A binder at this site faces a mixed surface: it must cover oily side chains, accommodate the acidic ones beside them, and replace the hydrogen bonds to water that exposed backbone gives up on burial. The target is a bacterial alanine racemase N-terminal domain-containing protein, and the binder is a 75-residue minibinder. Every structure here is computed, and each effect on binding comes from calculation rather than experiment.

Target sequence: MLLEINAGREATKTGFSPEGAADAVTALEAMPNLSVRGLMVIPPPGPDAEASRPYFRALRELARSLASPRLTRVRMEELSMGMSGDFEVAVEEGATLVRIGTAIFGERHG

Starting binder: SNHSIEMREDPDENGRPRPVFVFRDPKREDVKPGEPLPDPNTYRVVWRGYTLIITVTPEGNLIVRVVERPPPHAQ

Folding the sequences together gives this model.
């Protein structure tokens, strides 16, 4: 599973604050049948793809700070961030997983 | 839509459809059809030196996993 980080927006109730993430990692590491592979963020909407970059960078930095060789069930190896409008920025900032909602406009033969 | 990556189907030399992944980045080269992988609807694609694994969902969305990165630019 991935630990979802709330991008500091109080309007959403999903995910942990960046400040609460260390306590969440401690609690999740104690759970014997749980595997956490990394973090996830959905940045707030912005005017362009570059507006998301600080949030992606902050997620990568948070993952780096939470990583520890003492952890066995929590591994900071995955960064799920970026979508259609900002995926290039997300990949540049270290995303390992991107979701792109696209309608397939496959050209048909016939 | 306004997606930066799209899947298109182009005919091969035998007229059979084959997927082509097109990136809307002015600095990119067009990506040729991905190599199919054993998992259904999953393809290996190289883009800007990144190796991507792209899975096409039944809904027509793309799930992109980054498995290799180019060396850093800082030289």
């Amino acid at each position: 599973m991935l630990l979802e980080i709330n991008a500091g927006r109080e309007a959403t109730k999903t995910g942990f604050s960046p400040e609460g993430a260390a306590d969440a990692v401690t609690a999740l590491e104690a759970m014997p049948n749980l595997s956490v592979r990394g973090l996830m963020v959905i940045p707030p909407p912005g005017p362009d793809a570059e507006a998301s970059r600080p949030y992606f960078r902050a997620l990568r930095e948070l993952a780096r700070s939470l990583a520890s060789p003492r952890l066995t069930r929590v591994r900071m190896e995955e960064l799920s961030m970026g979508m259609s409008g900002d995926f290039e920025v997300a990949v540049e900032e270290g995303a390992t997983l991107v979701r792109i909602g696209t309608a397939i406009f496959g050209e048909r033969h016939g | 839509s306004n997606h930066s990556i799209e899947m298109r189907e182009d005919p091969d030399e035998n007229g059979r459809p084959r997927p082509v992944f097109v990136f809307r980045d002015p600095k990119r080269e067009d990506v040729k059809p991905g190599e199919p992988l054993p998992d259904p609807n999953t393809y290996r694609v190289v883009w800007r030196g990144y190796t991507l694994i792209i899975t096409v969902t039944p809904e027509g969305n793309l799930i992109v996993r980054v498995v290799e990165r180019p060396p850093p630019h800082a030289q």

Each mutant carries one substitution in the binder and is compared with the incumbent, the best design so far, which is initially the starting binder.

Up, down or flat: where does predicted binding go after D25N? Down. Asp25, on the binder's second strand, lies near the like charge of the target's Glu88. Asparagine would remove that repulsion, but the mutant cannot be placed reliably on the target, so its contacts offer no explanation.

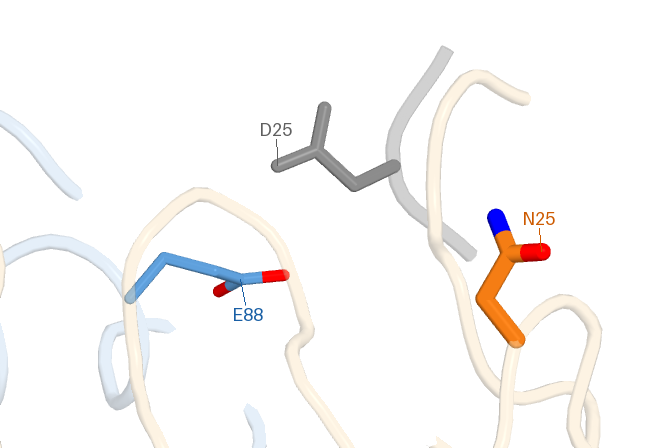
D25N near target Glu88, with the mutant laid onto the earlier pose, the old side chain in gray, the new one in orange and target residues in blue. In every panel, a dashed line is a polar contact in that particular model; the text follows the consensus of the predictions, so the two can differ.

Does the I5F mutant hold the target more tightly? Seemingly not; its predicted grip loosens. Ile5, on the binder's first strand, rests against the target's Phe87 and Ile100. With phenylalanine the binding geometry is uncertain, perhaps because a rigid ring is too bulky for this hydrophobic spot.

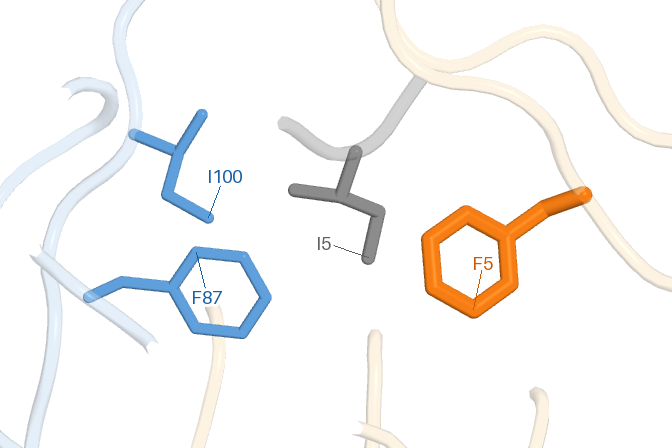
I5F beside target Phe87 and Ile100, with the mutant laid onto the earlier pose.

What is the expected effect of R69L? It should diminish binding greatly. Arg69, in a binder loop, hydrogen-bonds to the target's backbone at Val91, Gly94 and Ala95 and lies against Gly94. Leucine's side chain has no donors for those bonds, and no dependable complex emerges.

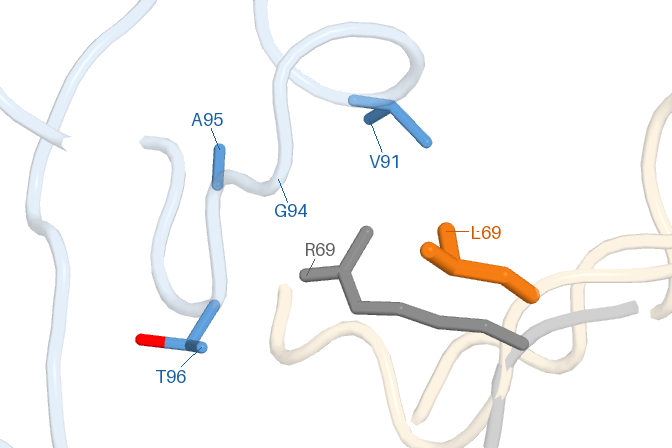
R69L near target Val91, Gly94, Ala95 and Thr96.

Does R69F send predicted binding up, down or nowhere? Far down. Phenylalanine is flat, like arginine's guanidinium group, but cannot reproduce its hydrogen bonds to the target's backbone. The mutant's placement is again unreliable, suggesting that a flat shape is not enough.

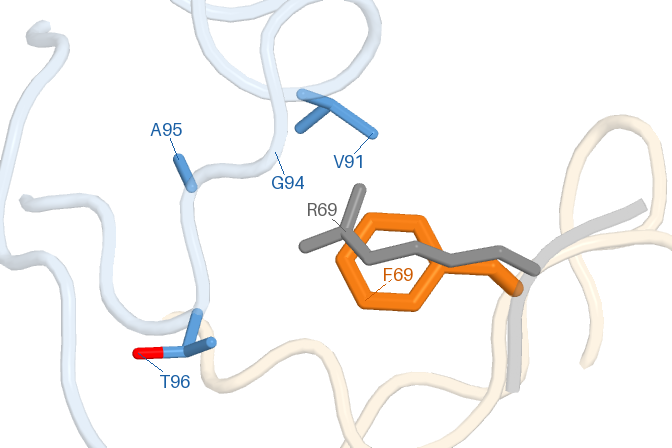
R69F near target Val91, Gly94, Ala95 and Thr96.

Is the target held more firmly with R69M? Apparently not; the predicted hold is much weaker. Methionine mimics arginine's long, flexible stem without its polar tip, and it too leaves the pose in doubt. Together, these nonpolar replacements suggest that the tip's bonds to the target's backbone are what matter.

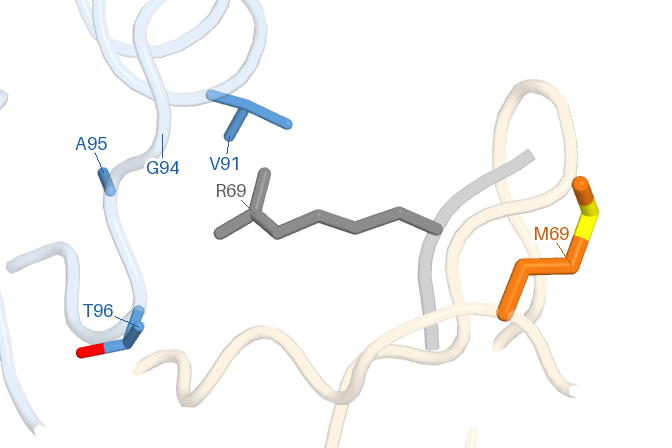
R69M near target Val91, Gly94, Ala95 and Thr96.

In brief, what should K32V do to binding? It is expected to enhance it greatly, and this mutant becomes the incumbent. Neither lysine nor valine at this position on the binder's third strand makes steady contact with the target. Elsewhere, the binder's His3 gains contact with the target's Gly85 and a hydrogen bond to Glu88. Valine favors strands and may steady the binder's fold, though that is only an inference.

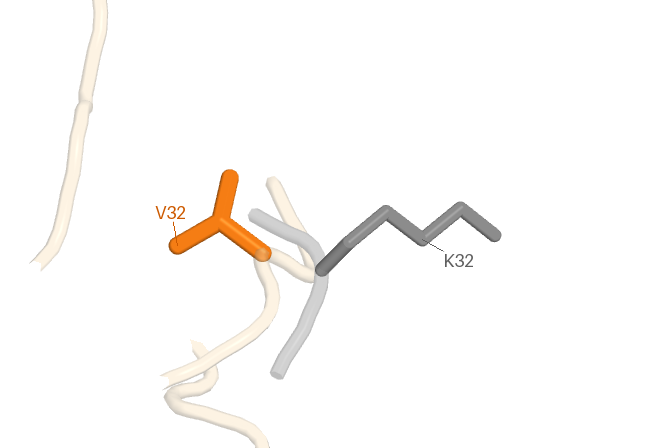
K32V, with the old binder laid onto the new pose and no target residue close enough to draw.

With K32V carried forward, is predicted binding up, down or flat after V64T? Sharply down. Val64, on the binder's sixth strand, pairs backbone to backbone with the target's Val98 and also nestles against it. Threonine has nearly the same shape but swaps a methyl for a hydroxyl, and the complex becomes uncertain. Burying a polar group here is probably costly.

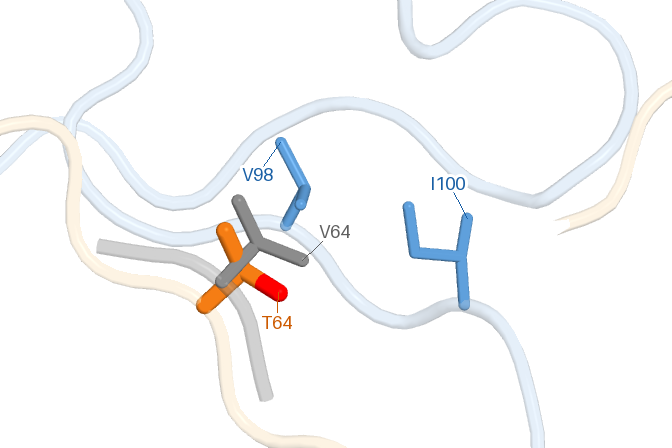
V64T beside target Val98 and Ile100.

Does the V64A mutant grip more tightly? It seems not; the modelled grip slackens. Alanine keeps the backbone hydrogen bond to the target's Val98 but loses valine's packing against it. The side chain therefore appears to contribute something beyond strand pairing.

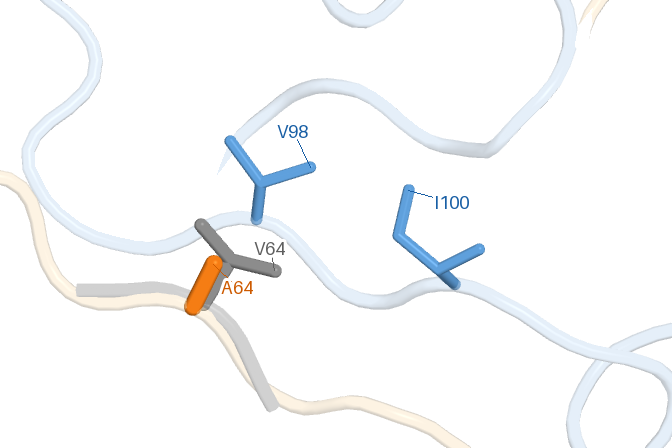
V64A beside target Val98 and Ile100.

What effect is expected from V64P? A large loss of binding. Proline lacks a backbone NH and fits poorly in a regular strand, so it probably disrupts the pairing that valine makes with the target's Val98. No trustworthy pose is found.

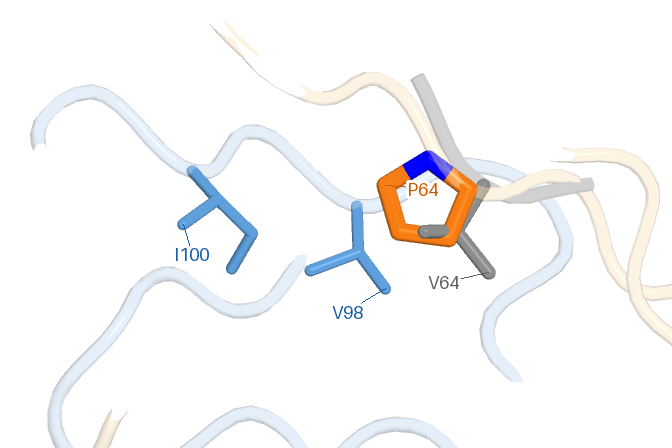
V64P beside target Val98 and Ile100.

Up, down or flat for Y50I? Far down, by prediction. Tyr50, on the binder's fifth strand, lies against Val91 on a target helix, whereas isoleucine only grazes it. Being hydrophobic seems insufficient here without the ring's reach and breadth.

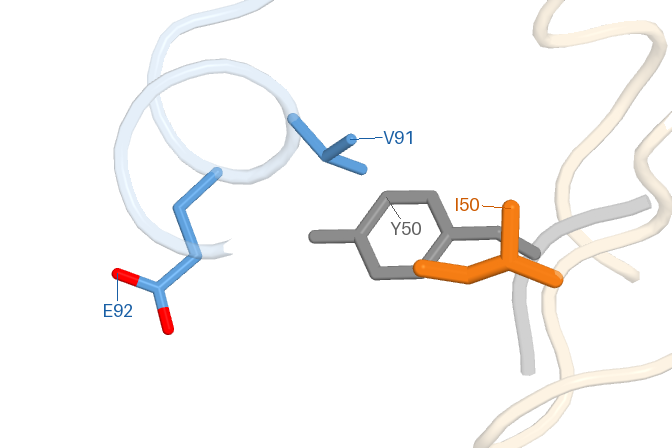
Y50I near target Val91 and Glu92.

Does V32I tighten the binder's hold? Seemingly not; the predicted hold stays similar, and the incumbent keeps its place. Like valine, isoleucine makes no steady target contact, although the binder's His3 picks up packing against the target's Glu88. Both residues are beta-branched, which fits the idea that this position acts through the binder's own structure.

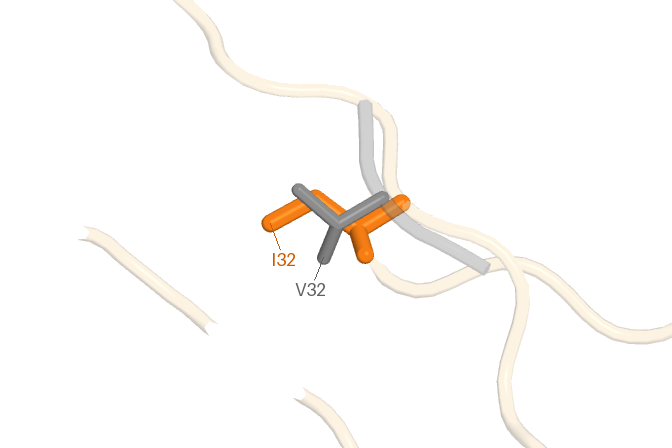
V32I, with no target residue close enough to draw.

How is I5L expected to affect binding? Hardly at all, so the incumbent retains Ile5. Leucine meets the target's Phe87 and Ile100 just as isoleucine does. The patch appears to accept either branching pattern in an aliphatic side chain of this size.

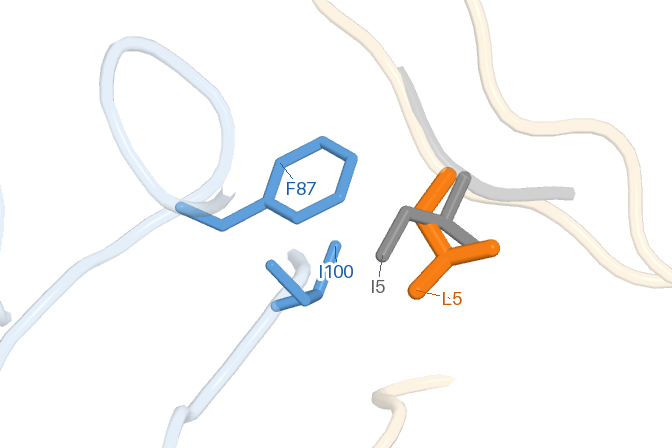
I5L beside target Phe87 and Ile100.

Does predicted binding rise, fall or stay level after H3Q? It falls. His3, in a loop near the binder's N-terminus, touches the target's Gly85 and hydrogen-bonds to Glu88. Glutamine keeps both interactions, extends its packing to Ala49, Asp86, Phe87 and Glu88, and bonds to the backbone of Phe87 and Glu88. The binder's Asn2 also reaches the target's Asp48 and Ala49, and the binder's Arg48 gains a salt bridge with target Glu88. These richer contacts do not explain the decline.

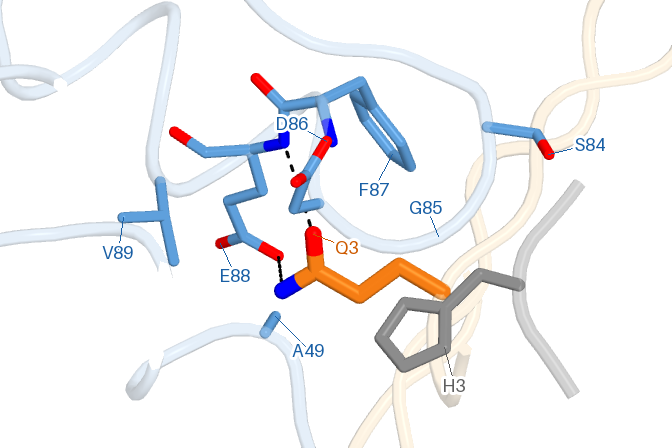
H3Q among target residues including Ala49, Gly85, Asp86, Phe87 and Glu88.

Does the H3K mutant cling more tightly? Apparently not; its computed grip loosens greatly. Lysine forms a salt bridge with the target's Glu88 but gives up histidine's contact with Gly85. An exposed charge pair may be worth little, and with glutamine also faring worse, the compact histidine ring may simply fit better than a flexible chain.

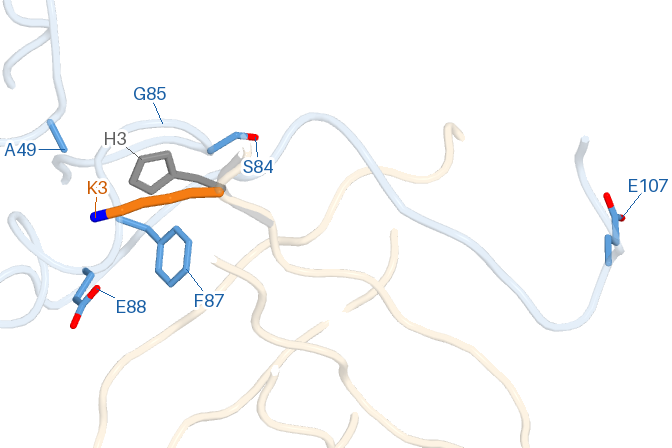
H3K near target residues including Ser84, Gly85, Phe87 and Glu88.

What is the expected effect of I5R? Diminished binding. Arginine abandons isoleucine's contacts with the target's Phe87 and Ile100 and hydrogen-bonds to Ser84, including its backbone, while the pose shifts. The binder's Phe23 and the backbone of its Arg24 now meet the target's Glu88, and binder Asp25 no longer sits near that acid, but binder His3 loses its hold on target Gly85 and Glu88. The polar gains apparently fail to repay these losses.

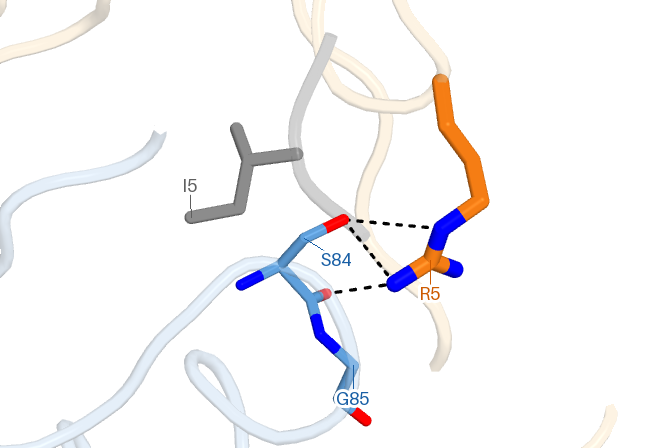
I5R near target Ser84 and Gly85, with the old binder laid onto the new pose.

Up, down or flat: where does predicted binding go when D25N is made in the present incumbent? Up, and this mutant takes over, carrying both K32V and D25N. Where the binder's Asp25 faced a like charge, Asn25 hydrogen-bonds to the target's Glu88 and rests against it. The same substitution lowered predicted binding in the starting design, so charge relief cannot be the whole story. It may pay off only once Val32 has helped settle the complex.

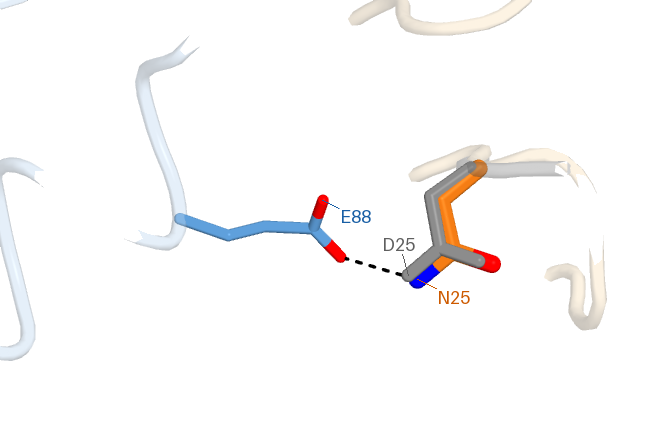
D25N beside target Glu88.

Does R48Y give a firmer hold on the target? Seemingly not; the predicted hold weakens. Arg48, in a binder loop, forms a salt bridge with the target's Glu92, while tyrosine finds no steady partner. The neighboring binder residue Trp47 also loses contact with the target's Val91, so the bridge may help position the hydrophobic contact next door.

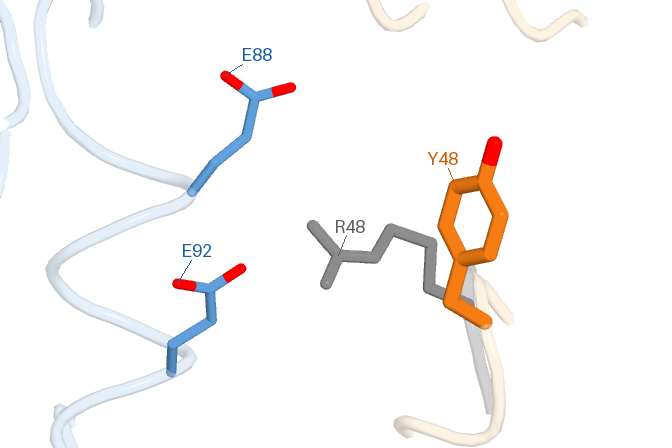
R48Y near target Glu88 and Glu92.

What should V66L do to binding? It is expected to diminish it greatly. Val66, on the binder's sixth strand, touches the target's Val91 and Thr96 and pairs with the backbone of Thr96. Leucine keeps all of these, so the contacts do not account for the drop. Its greater size or weaker preference for strands could be responsible.

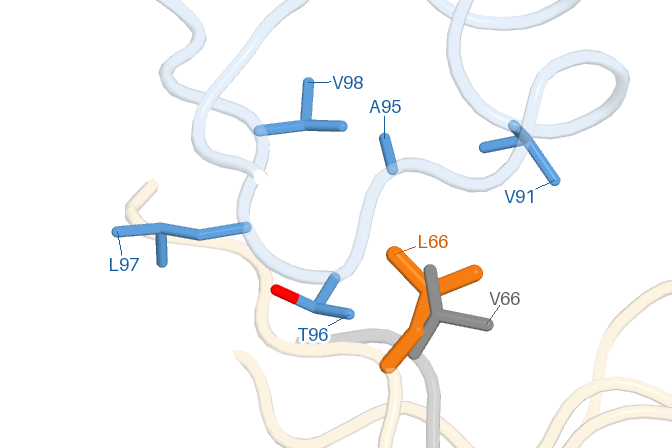
V66L among target Val91, Ala95, Thr96, Leu97 and Val98.

The best design overall is the starting binder with K32V and D25N. It is predicted to bind far better than the start, and its interface is modelled with confidence.

Final binder: SNHSIEMREDPDENGRPRPVFVFRNPKREDVVPGEPLPDPNTYRVVWRGYTLIITVTPEGNLIVRVVERPPPHAQ

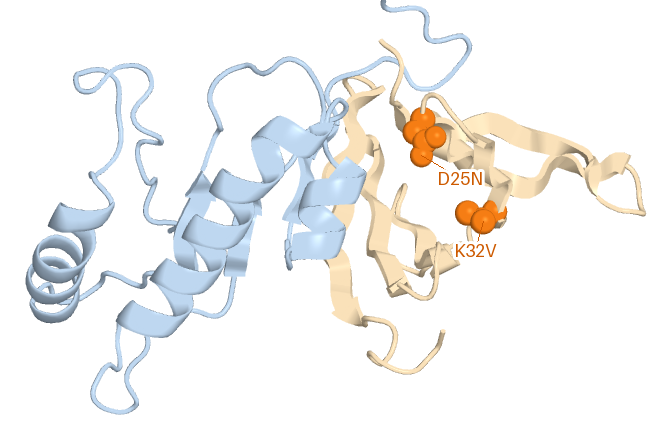
The final complex, with the target in pale blue, the binder in pale orange and the side chains that differ from the start as orange spheres.

The predictions favor a binder strand that pairs with the target's backbone, with binder Leu62, Val64 and Val66 opposite target Ile100, Val98 and Thr96. Valine is preferred to alanine, threonine or proline at binder position 64, and to leucine at 66. Beyond this strand, position 69 favors arginine, which can bond to the target's backbone at Val91, Gly94 and Ala95, over every nonpolar replacement tried.

The target's hydrophobic patch favors isoleucine or leucine at binder position 5, against target Phe87 and Ile100, and tyrosine at binder position 50, against target Val91. The binder's Phe23 and Trp47 add aromatic cover, though neither is varied here. For the acidic rim, the predictions favor binder Arg48 opposite target Glu92, and binder His3 and Asn25 beside target Glu88, with the asparagine helping only in the design that has Val32. Away from the interface, binder position 32 does well with valine or isoleucine.

The predictions count against a ring or a charge at binder position 5, a shorter aliphatic side chain in place of Tyr50, and glutamine or lysine in place of His3, however attractive their new contacts look.